# Minibinder design against a Pseudoalteromonas chalcone isomerase family protein

The target was a chalcone isomerase family protein from Pseudoalteromonas, possibly a single domain of it.

Target sequence: MTYLFWDVYDASLYAPQGVYSQDQPFVLALRYLRELDGKEIAKRSLKEIEKQGITNSSQGERWLAEMEKIFPNVSKGTMLFGVRTPEGTTQFYQDKKLIGEVKDSEFTTRFFNIWLGEKTSEPAMRTELLGLK

Starting binder: MKRRFRLVIPTEDGDIYGEFEYDEDDPDYLKVEFGDPEDFPDYEDDENVEYMNRIGAARRRIKI

Computed backbone of the complex, before any changes:
Amino acid sequence: MTYLFWDVYDASLYAPQGVYSQDQPFVLALRYLRELDGKEIAKRSLKEIEKQGITNSSQGERWLAEMEKIFPNVSKGTMLFGVRTPEGTTQFYQDKKLIGEVKDSEFTTRFFNIWLGEKTSEPAMRTELLGLK
Amino acid sequence: MKRRFRLVIPTEDGDIYGEFEYDEDDPDYLKVEFGDPEDFPDYEDDENVEYMNRIGAARRRIKI
């Protein structure tokens, strides 16, 4: 019952000397495989953040507004990079261009935990991204 | 102390290079750059090149 899927993106995780820690810098690289609206990506991201735990309404509204302002519409081949900075902020790059930054440490933790947290809705992806097998 | 890392992301159209440099003693010091391999200086004179290595990769799919 698994032959009915659409491919959305390929993801790769990069970290200093190949060692992931949420307290250290890292880069999550996404190569999109289909067209998606940037506002839909933002709404989906907030939904995944909310599944991890309590998000008050004003915090959620701010995070959604930030992501809607930053996230582009994507198509096949679009590269987006999420960078966890040493200060614990999130920088977003499209190809080689910085397209925005969210200077909020809680956002940064919750955003990358969409893929890397124990409460991810995609545990098989987390296993592959972290090399846990 | 400054920490500098090279990053290489392979793509179908060639590699994307990146550099990531920060200073453990200066939180305002941060350099992040992505570009083509030609855009980056040669590290031949620097014996302490470190890398952001790839840990893993996965494909996101949506059930229809």
């Amino acid at each position: 019952m698994t032959y009915l899927f659409w491919d959305v993106y390929d993801a790769s995780l990069y970290a200093p000397q190949g060692v992931y820690s949420q307290d250290q810098p890292f880069v999550l690289a996404l190569r999109y495989l289909r067209e998606l609206d940037g506002k839909e990506i933002a709404k989906r991201s907030l939904k995944e953040i909310e599944k991890q735990g309590i998000t008050n309404s004003s915090q959620g509204e701010r995070w959604l507004a930030e992501m809607e302002k930053i996230f582009p519409n994507v198509s096949k081949g679009t590269m987006l990079f999420g960078v966890r900075t040493p200060e614990g902020t999130t920088q977003f790059y499209q190809d080689k261009k910085l397209i925005g930054e969210v200077k909020d440490s809680e956002f940064t933790t919750r955003f990358f935990n969409i893929w890397l947290g124990e409460k991810t809705s995609e545990p098989a992806m987390r296993t592959e991204l972290l090399g846990l097998k | 102390m400054k920490r500098r890392f090279r990053l290489v992301i392979p793509t179908e159209d060639g590699d994307i290079y990146g550099e990531f440099e920060y200073d453990e003693d200066d939180p305002d010091y941060l350099k992040v750059e992505f570009g083509d391999p030609e855009d980056f200086p040669d590290y031949e004179d620097d014996e302490n090149v470190e890398y952001m290595n790839r840990i893993g990769a996965a494909r996101r799919r949506i059930k229809i």

Structures and the effects of changes on binding were all computed, not measured.

## The binder's long fourth strand

G56L reduced predicted binding relative to the starting design, which remained the reference, meaning the best design so far and the parent of each new mutant. Binder G56 had made backbone hydrogen bonds with target L13 and L129. Leucine lost both and rested against target E128, suggesting that a bulky side chain kept the backbones apart.

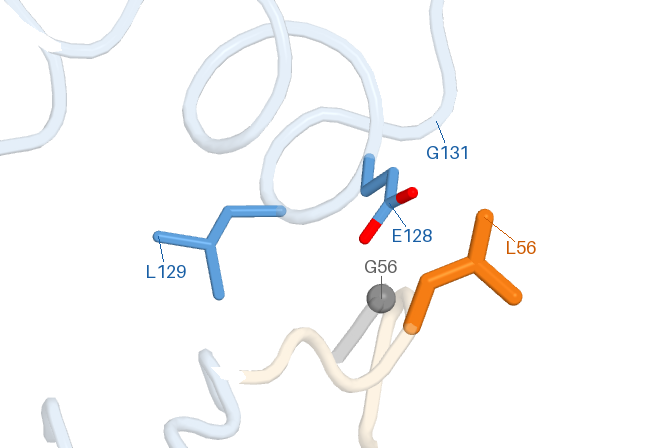
G56L with target E128, L129 and G131, showing the old side chain in gray, the new in orange and target residues in blue. Only one of the repeated predictions is pictured each time, with dashes for its possible hydrogen bonds; the description keeps to bonds found in a majority of the models.

D13H+R59E+R61I was expected to be a far weaker binder. Binder R59 had formed salt bridges with target D7 and D10, while R61 paired with D7 and lay against target F5. All three bridges vanished, and isoleucine found no lasting partner. Binder position 13 had no steady contact in either form. Trading two positive charges for a negative one beside an acidic patch was the likely cause, though no change was isolated.

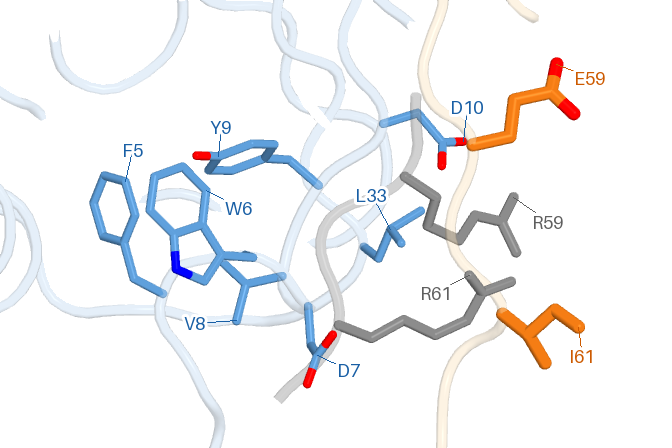
R59E+R61I with target F5, D7, D10 and L33.

With R59K, predicted binding was essentially unchanged. Lysine still touched target D7 and L33 and kept the salt bridge to D10, losing only the bridge to D7. Either long, positive side chain apparently served, and the reference kept arginine.

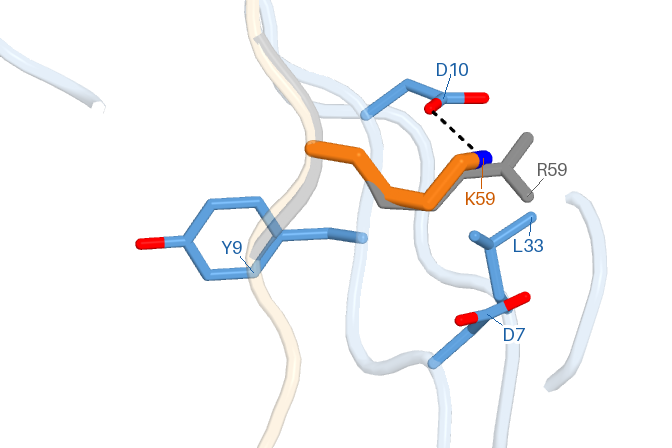
R59K with target D7, Y9, D10 and L33.

I55H+A58P+K63S was far inferior by the score. Binder I55 had nestled among target L13, A15, G18, Y20 and L130; histidine hydrogen-bonded to the G18 backbone but stopped packing against L13, A15 and Y20. Proline, which has no amide hydrogen, lost the backbone bond from binder position 58 to target A11, and serine gave up the contact with target F5. Backbone bonds also disappeared at binder Y51 and G56, so disrupted strand pairing plausibly contributed.

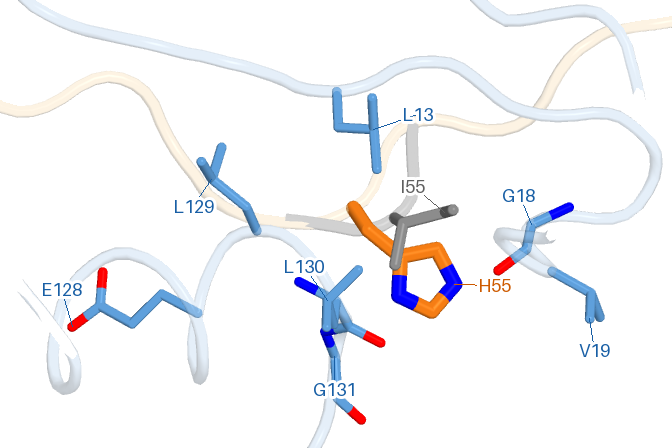
I55H with target L13, G18, L129, L130 and G131.

A58V made no appreciable difference to predicted binding and was not kept. Like alanine, valine bonded to the backbone of target A11 and sat against the helical residues M125, E128 and L129. The site seemed to accept a little more bulk when the backbone bond survived.

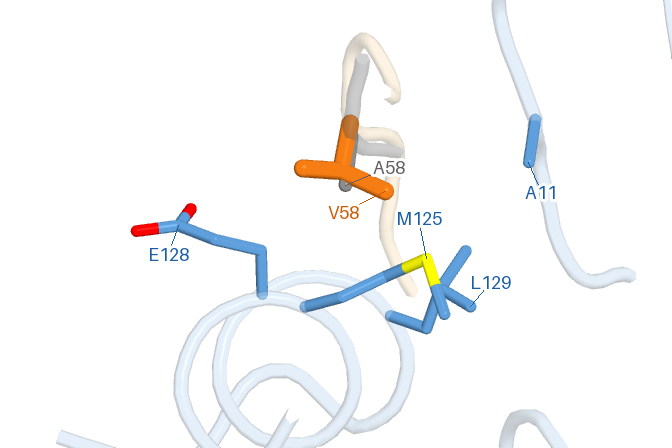
A58V with target A11, M125, E128 and L129.

## The target's sheet face and the loop around P86

D28K improved predicted binding and became the reference. In a binder loop, D28 had placed its negative charge near target E87. Lysine only grazed E87, so relief of repulsion was a likelier explanation than a new salt bridge.

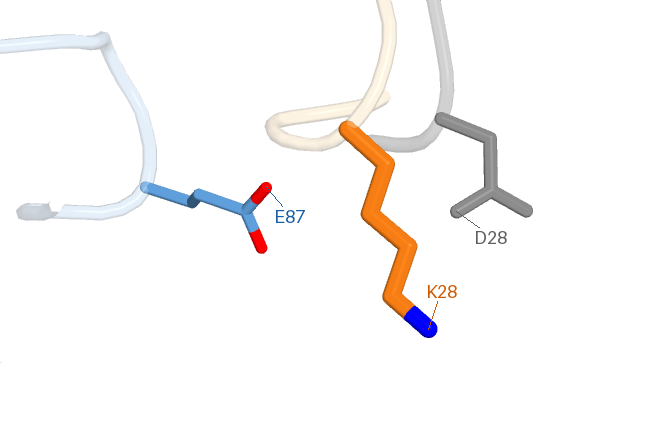
D28K with target E87.

F34Y sharply reduced predicted binding. On the binder's third strand, F34 had lain against target F81, V83 and Y93. Tyrosine kept both aromatic partners but exchanged V83 for K96, and binder L7 and I16 lost target V27 and M79, respectively. A hydroxyl may have been costly to fit into this nonpolar patch.

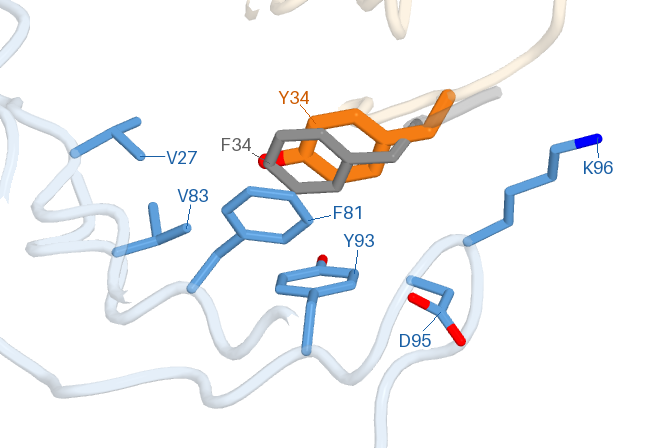
F34Y with target V27, F81, V83, Y93 and K96.

Y22W+L30F+R54V was superior by the score, and all three changes were carried forward. On the binder's second strand, tryptophan added target P16 to the existing contacts with P25 and P86. On the third, phenylalanine added target V83 to T85 and P86. Valine, on the fourth, kept target Y14 and released S12. The larger rings plausibly covered more nonpolar surface, but the individual contributions were not separated.

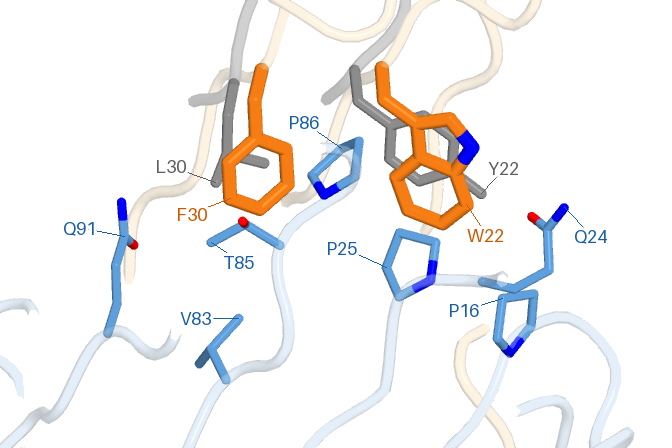
Y22W+L30F with target P16, P25, V83, T85 and P86.

The F30T mutant was expected to bind more weakly than this reference. Threonine reached only target P86, losing V83 and T85. This supported the idea that binder position 30 benefited from a large hydrophobic side chain spanning all three.

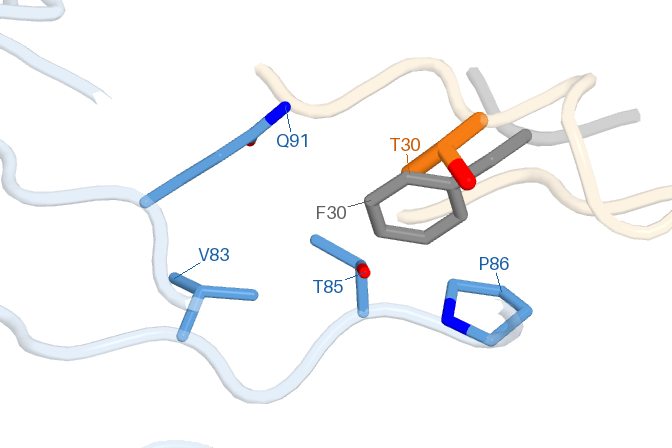
F30T with target V83, T85, P86 and Q91.

## Around target Y14 and Q17, and the binder's loops

Predicted binding was greatly reduced by D36S+M52R+V54S. Binder D36 lost its salt bridge to target K96. Binder M52 had covered target Y14, A15, P16 and F26, whereas arginine held none of them; serine at 54 still touched Y14. The flanking binder residues Y51 and N53 also lost their backbone bonds to target Q17 and A15. A charge at the nonpolar site may have loosened this end of the strand, although the other changes could have shared the blame.

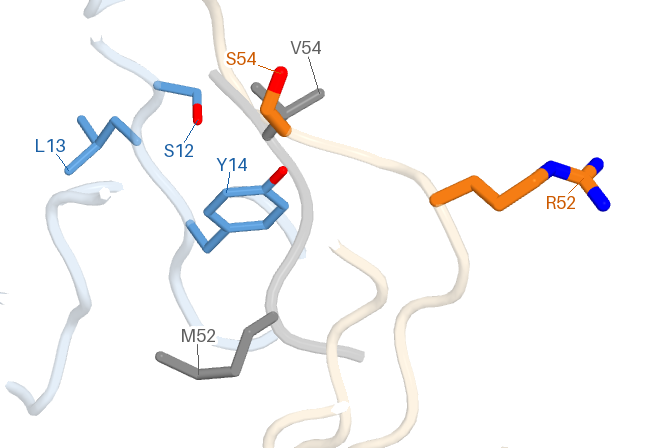
M52R+V54S with target S12, L13 and Y14, the old binder overlaid on the new pose.

Y51E was about level with the reference by the score and was set aside. Tyrosine and glutamate made the same backbone hydrogen bond to target Q17, which suggested that the side chain mattered little.

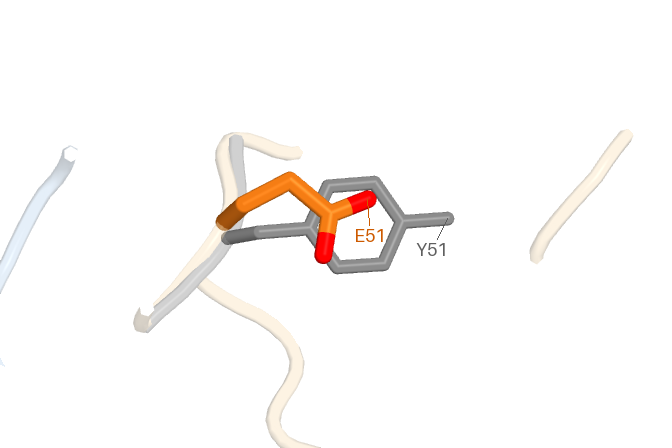
Y51E, with no target residue near enough to draw.

N53K left predicted binding about the same, so asparagine stayed. Lysine preserved both the backbone bond to target A15 and the contact with Q17, and its charge found no partner.

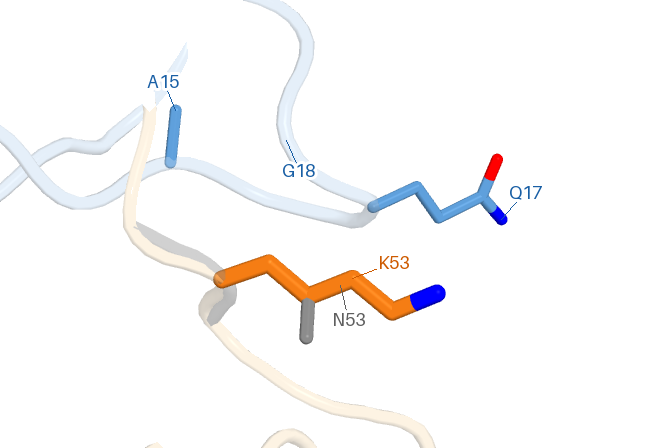
N53K with target A15, Q17 and G18.

E44D was expected to be neither a stronger nor a weaker binder and was not retained. Neither acid in this binder loop made lasting contact with the target, and the charge was conserved.

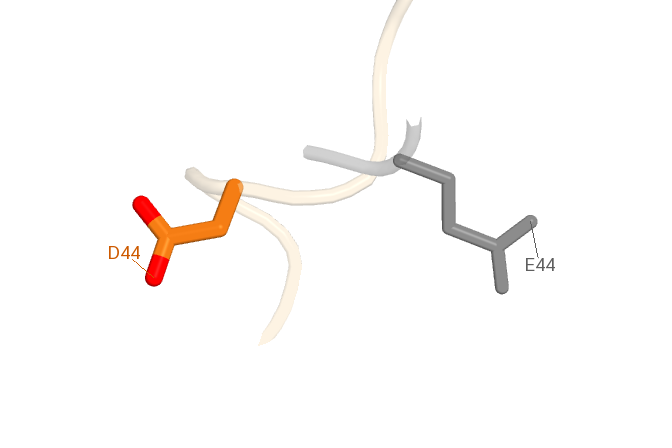
E44D, the old binder overlaid on the new pose, with no target residue near enough to draw.

## The pocket by target L13 and the facing sheets

I55N was inferior by the score. Asparagine kept the backbone bond to target L13 and added a hydrogen bond to the G18 backbone, but lost touch with target A15, Y20 and L130. As histidine had hinted, a polar bond seemed a poor substitute for filling this largely hydrophobic pocket.

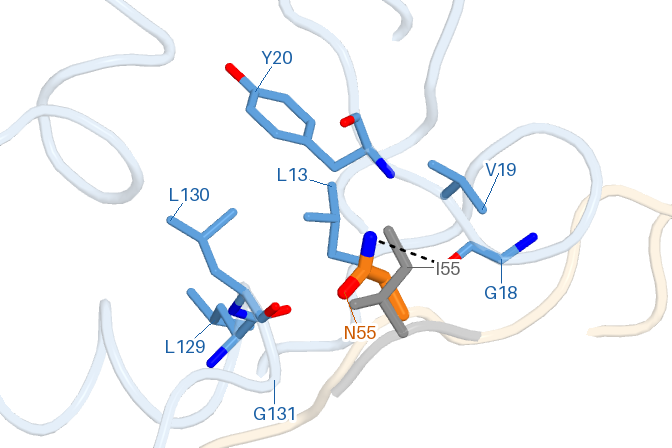
I55N with target L13, G18, Y20 and L130.

With F20Y, predicted binding was reduced. On the binder's second strand, phenylalanine had touched target V27 and V83. Tyrosine kept both, added P25 and P86, and hydrogen-bonded to the backbone of target R84. Binder F30 did lose target V83, but overall the contacts did not explain the decline.

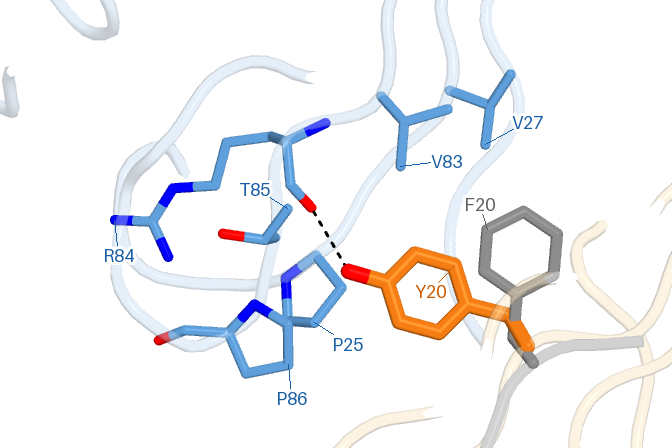
F20Y with target P25, V27, V83, R84 and P86.

L7M+G35A+I55V roughly matched the reference in predicted binding and did not replace it. Methionine on the binder's first strand met target Y14 and V27 as leucine had, and alanine, like glycine, only brushed target K96. Valine retained every pocket contact of isoleucine, consistent with a site suited to nonpolar, beta-branched residues.

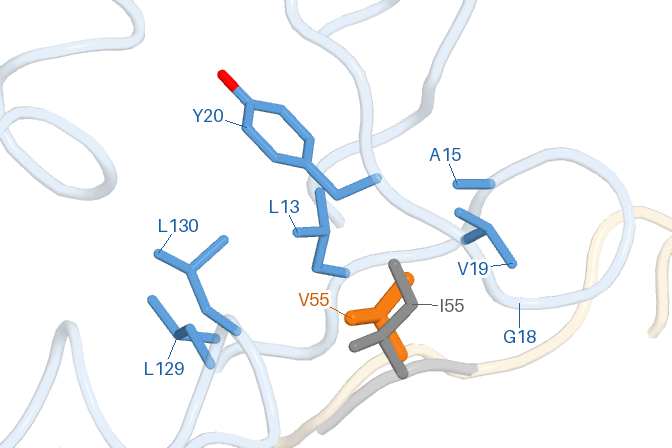
I55V with target L13, A15, G18, Y20 and L130.

E19L was expected to be a stronger binder and became the reference. Neither residue at this second-strand position steadily touched the target. Elsewhere, binder I9 gained target A29, while binder F20 and F34 lost target V83. These shifts offered no clear explanation; leucine may have acted indirectly by favoring the binder's own sheet.

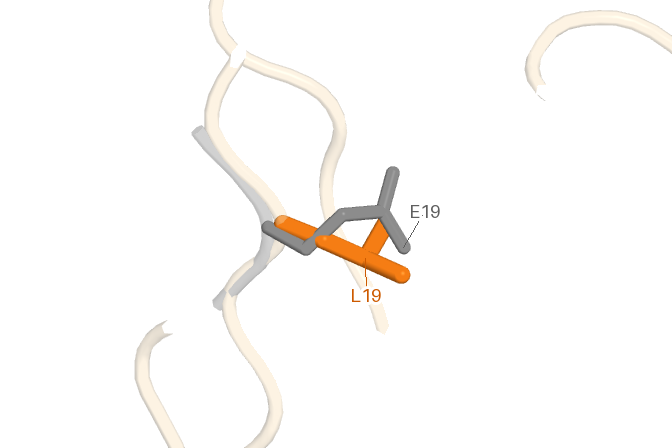
E19L, with no target residue near enough to draw.

By the score, L7F+M52F+I55L was markedly inferior. Binder L7 had rested on target Y14 and V27, but phenylalanine lost the former and scarcely reached the latter. The other changes extended their contacts, binder F52 to target P25 and V27, and binder L55 to target Y14. The two new rings may have competed for room near V27, or leucine may have suited the strand less well than a beta-branched residue. This mutant could not distinguish those explanations.

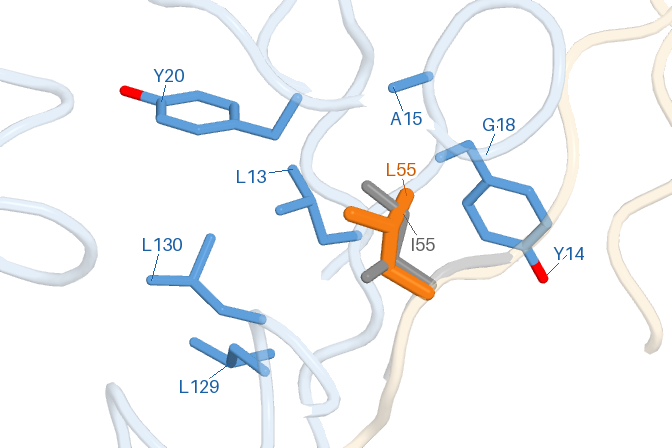
I55L with target L13, Y14, A15, Y20 and L130.

Predicted binding was effectively unchanged by N53Y, and the reference stood. Tyrosine kept the backbone bond to target A15 and the contact with Q17, adding G18. As with lysine, the position appeared to contribute mainly through its backbone.

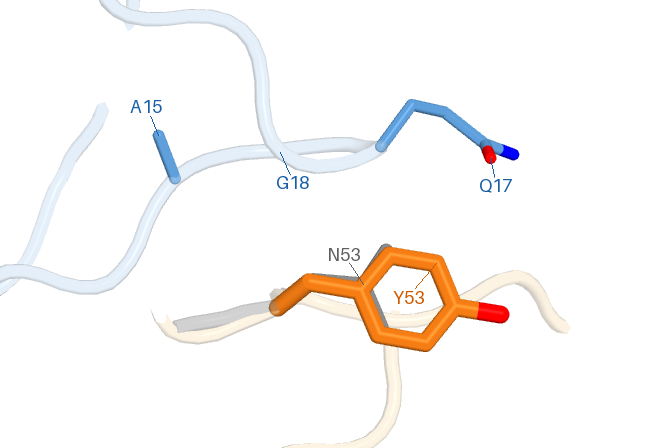
N53Y with target A15, Q17 and G18.

## The interface as a whole

The best design carried E19L+Y22W+D28K+L30F+R54V. Its predicted binding was greatly improved over the start, and its interface was modelled with confidence.

Final binder: MKRRFRLVIPTEDGDIYGLFEWDEDDPKYFKVEFGDPEDFPDYEDDENVEYMNVIGAARRRIKI

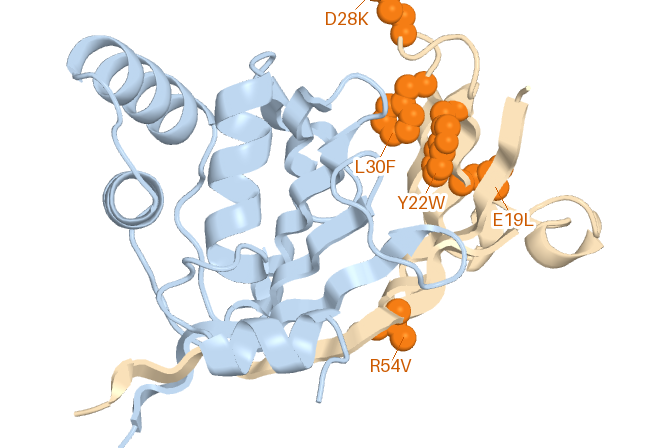
The final complex, with the target pale blue, the binder pale orange and side chains that differ from the start as orange spheres.

The predictions favored a long binder strand, roughly positions 51 to 64, whose backbone paired with the target from Q17 back to L4. Along it, they preferred methionine at 52 against target Y14 and P16, isoleucine or apparently valine at 55 in the pocket by target L13, and glycine at 56. Binder position 58 accepted alanine or valine against the target helix. Positive side chains at binder 59 and 61 complemented the acidic patch at target D7 and D10, while binder 51 and 53 tolerated every substitution tried.

On the target's sheet face and neighboring prolines, the predictions favored nonpolar aromatics: phenylalanine at binder 20, 30 and 34, along with tryptophan at 22, which, like valine at 54, was introduced only in combination. They also preferred lysine to aspartate at binder 28 near target E87 and, for unclear reasons, leucine at 19.

They disfavored tyrosine at binder 20 and especially 34, a small polar residue at 30, a polar one at 55 and bulk at 56. On the less direct evidence of combined changes, they also argued against a charge at 52, proline at 58, an acid at 59, and enlarging 7 and 52 together. Extra contacts alone did not ensure better predicted binding; intact strand pairing, well-fitted nonpolar side chains and compatible charges were the more consistent guides.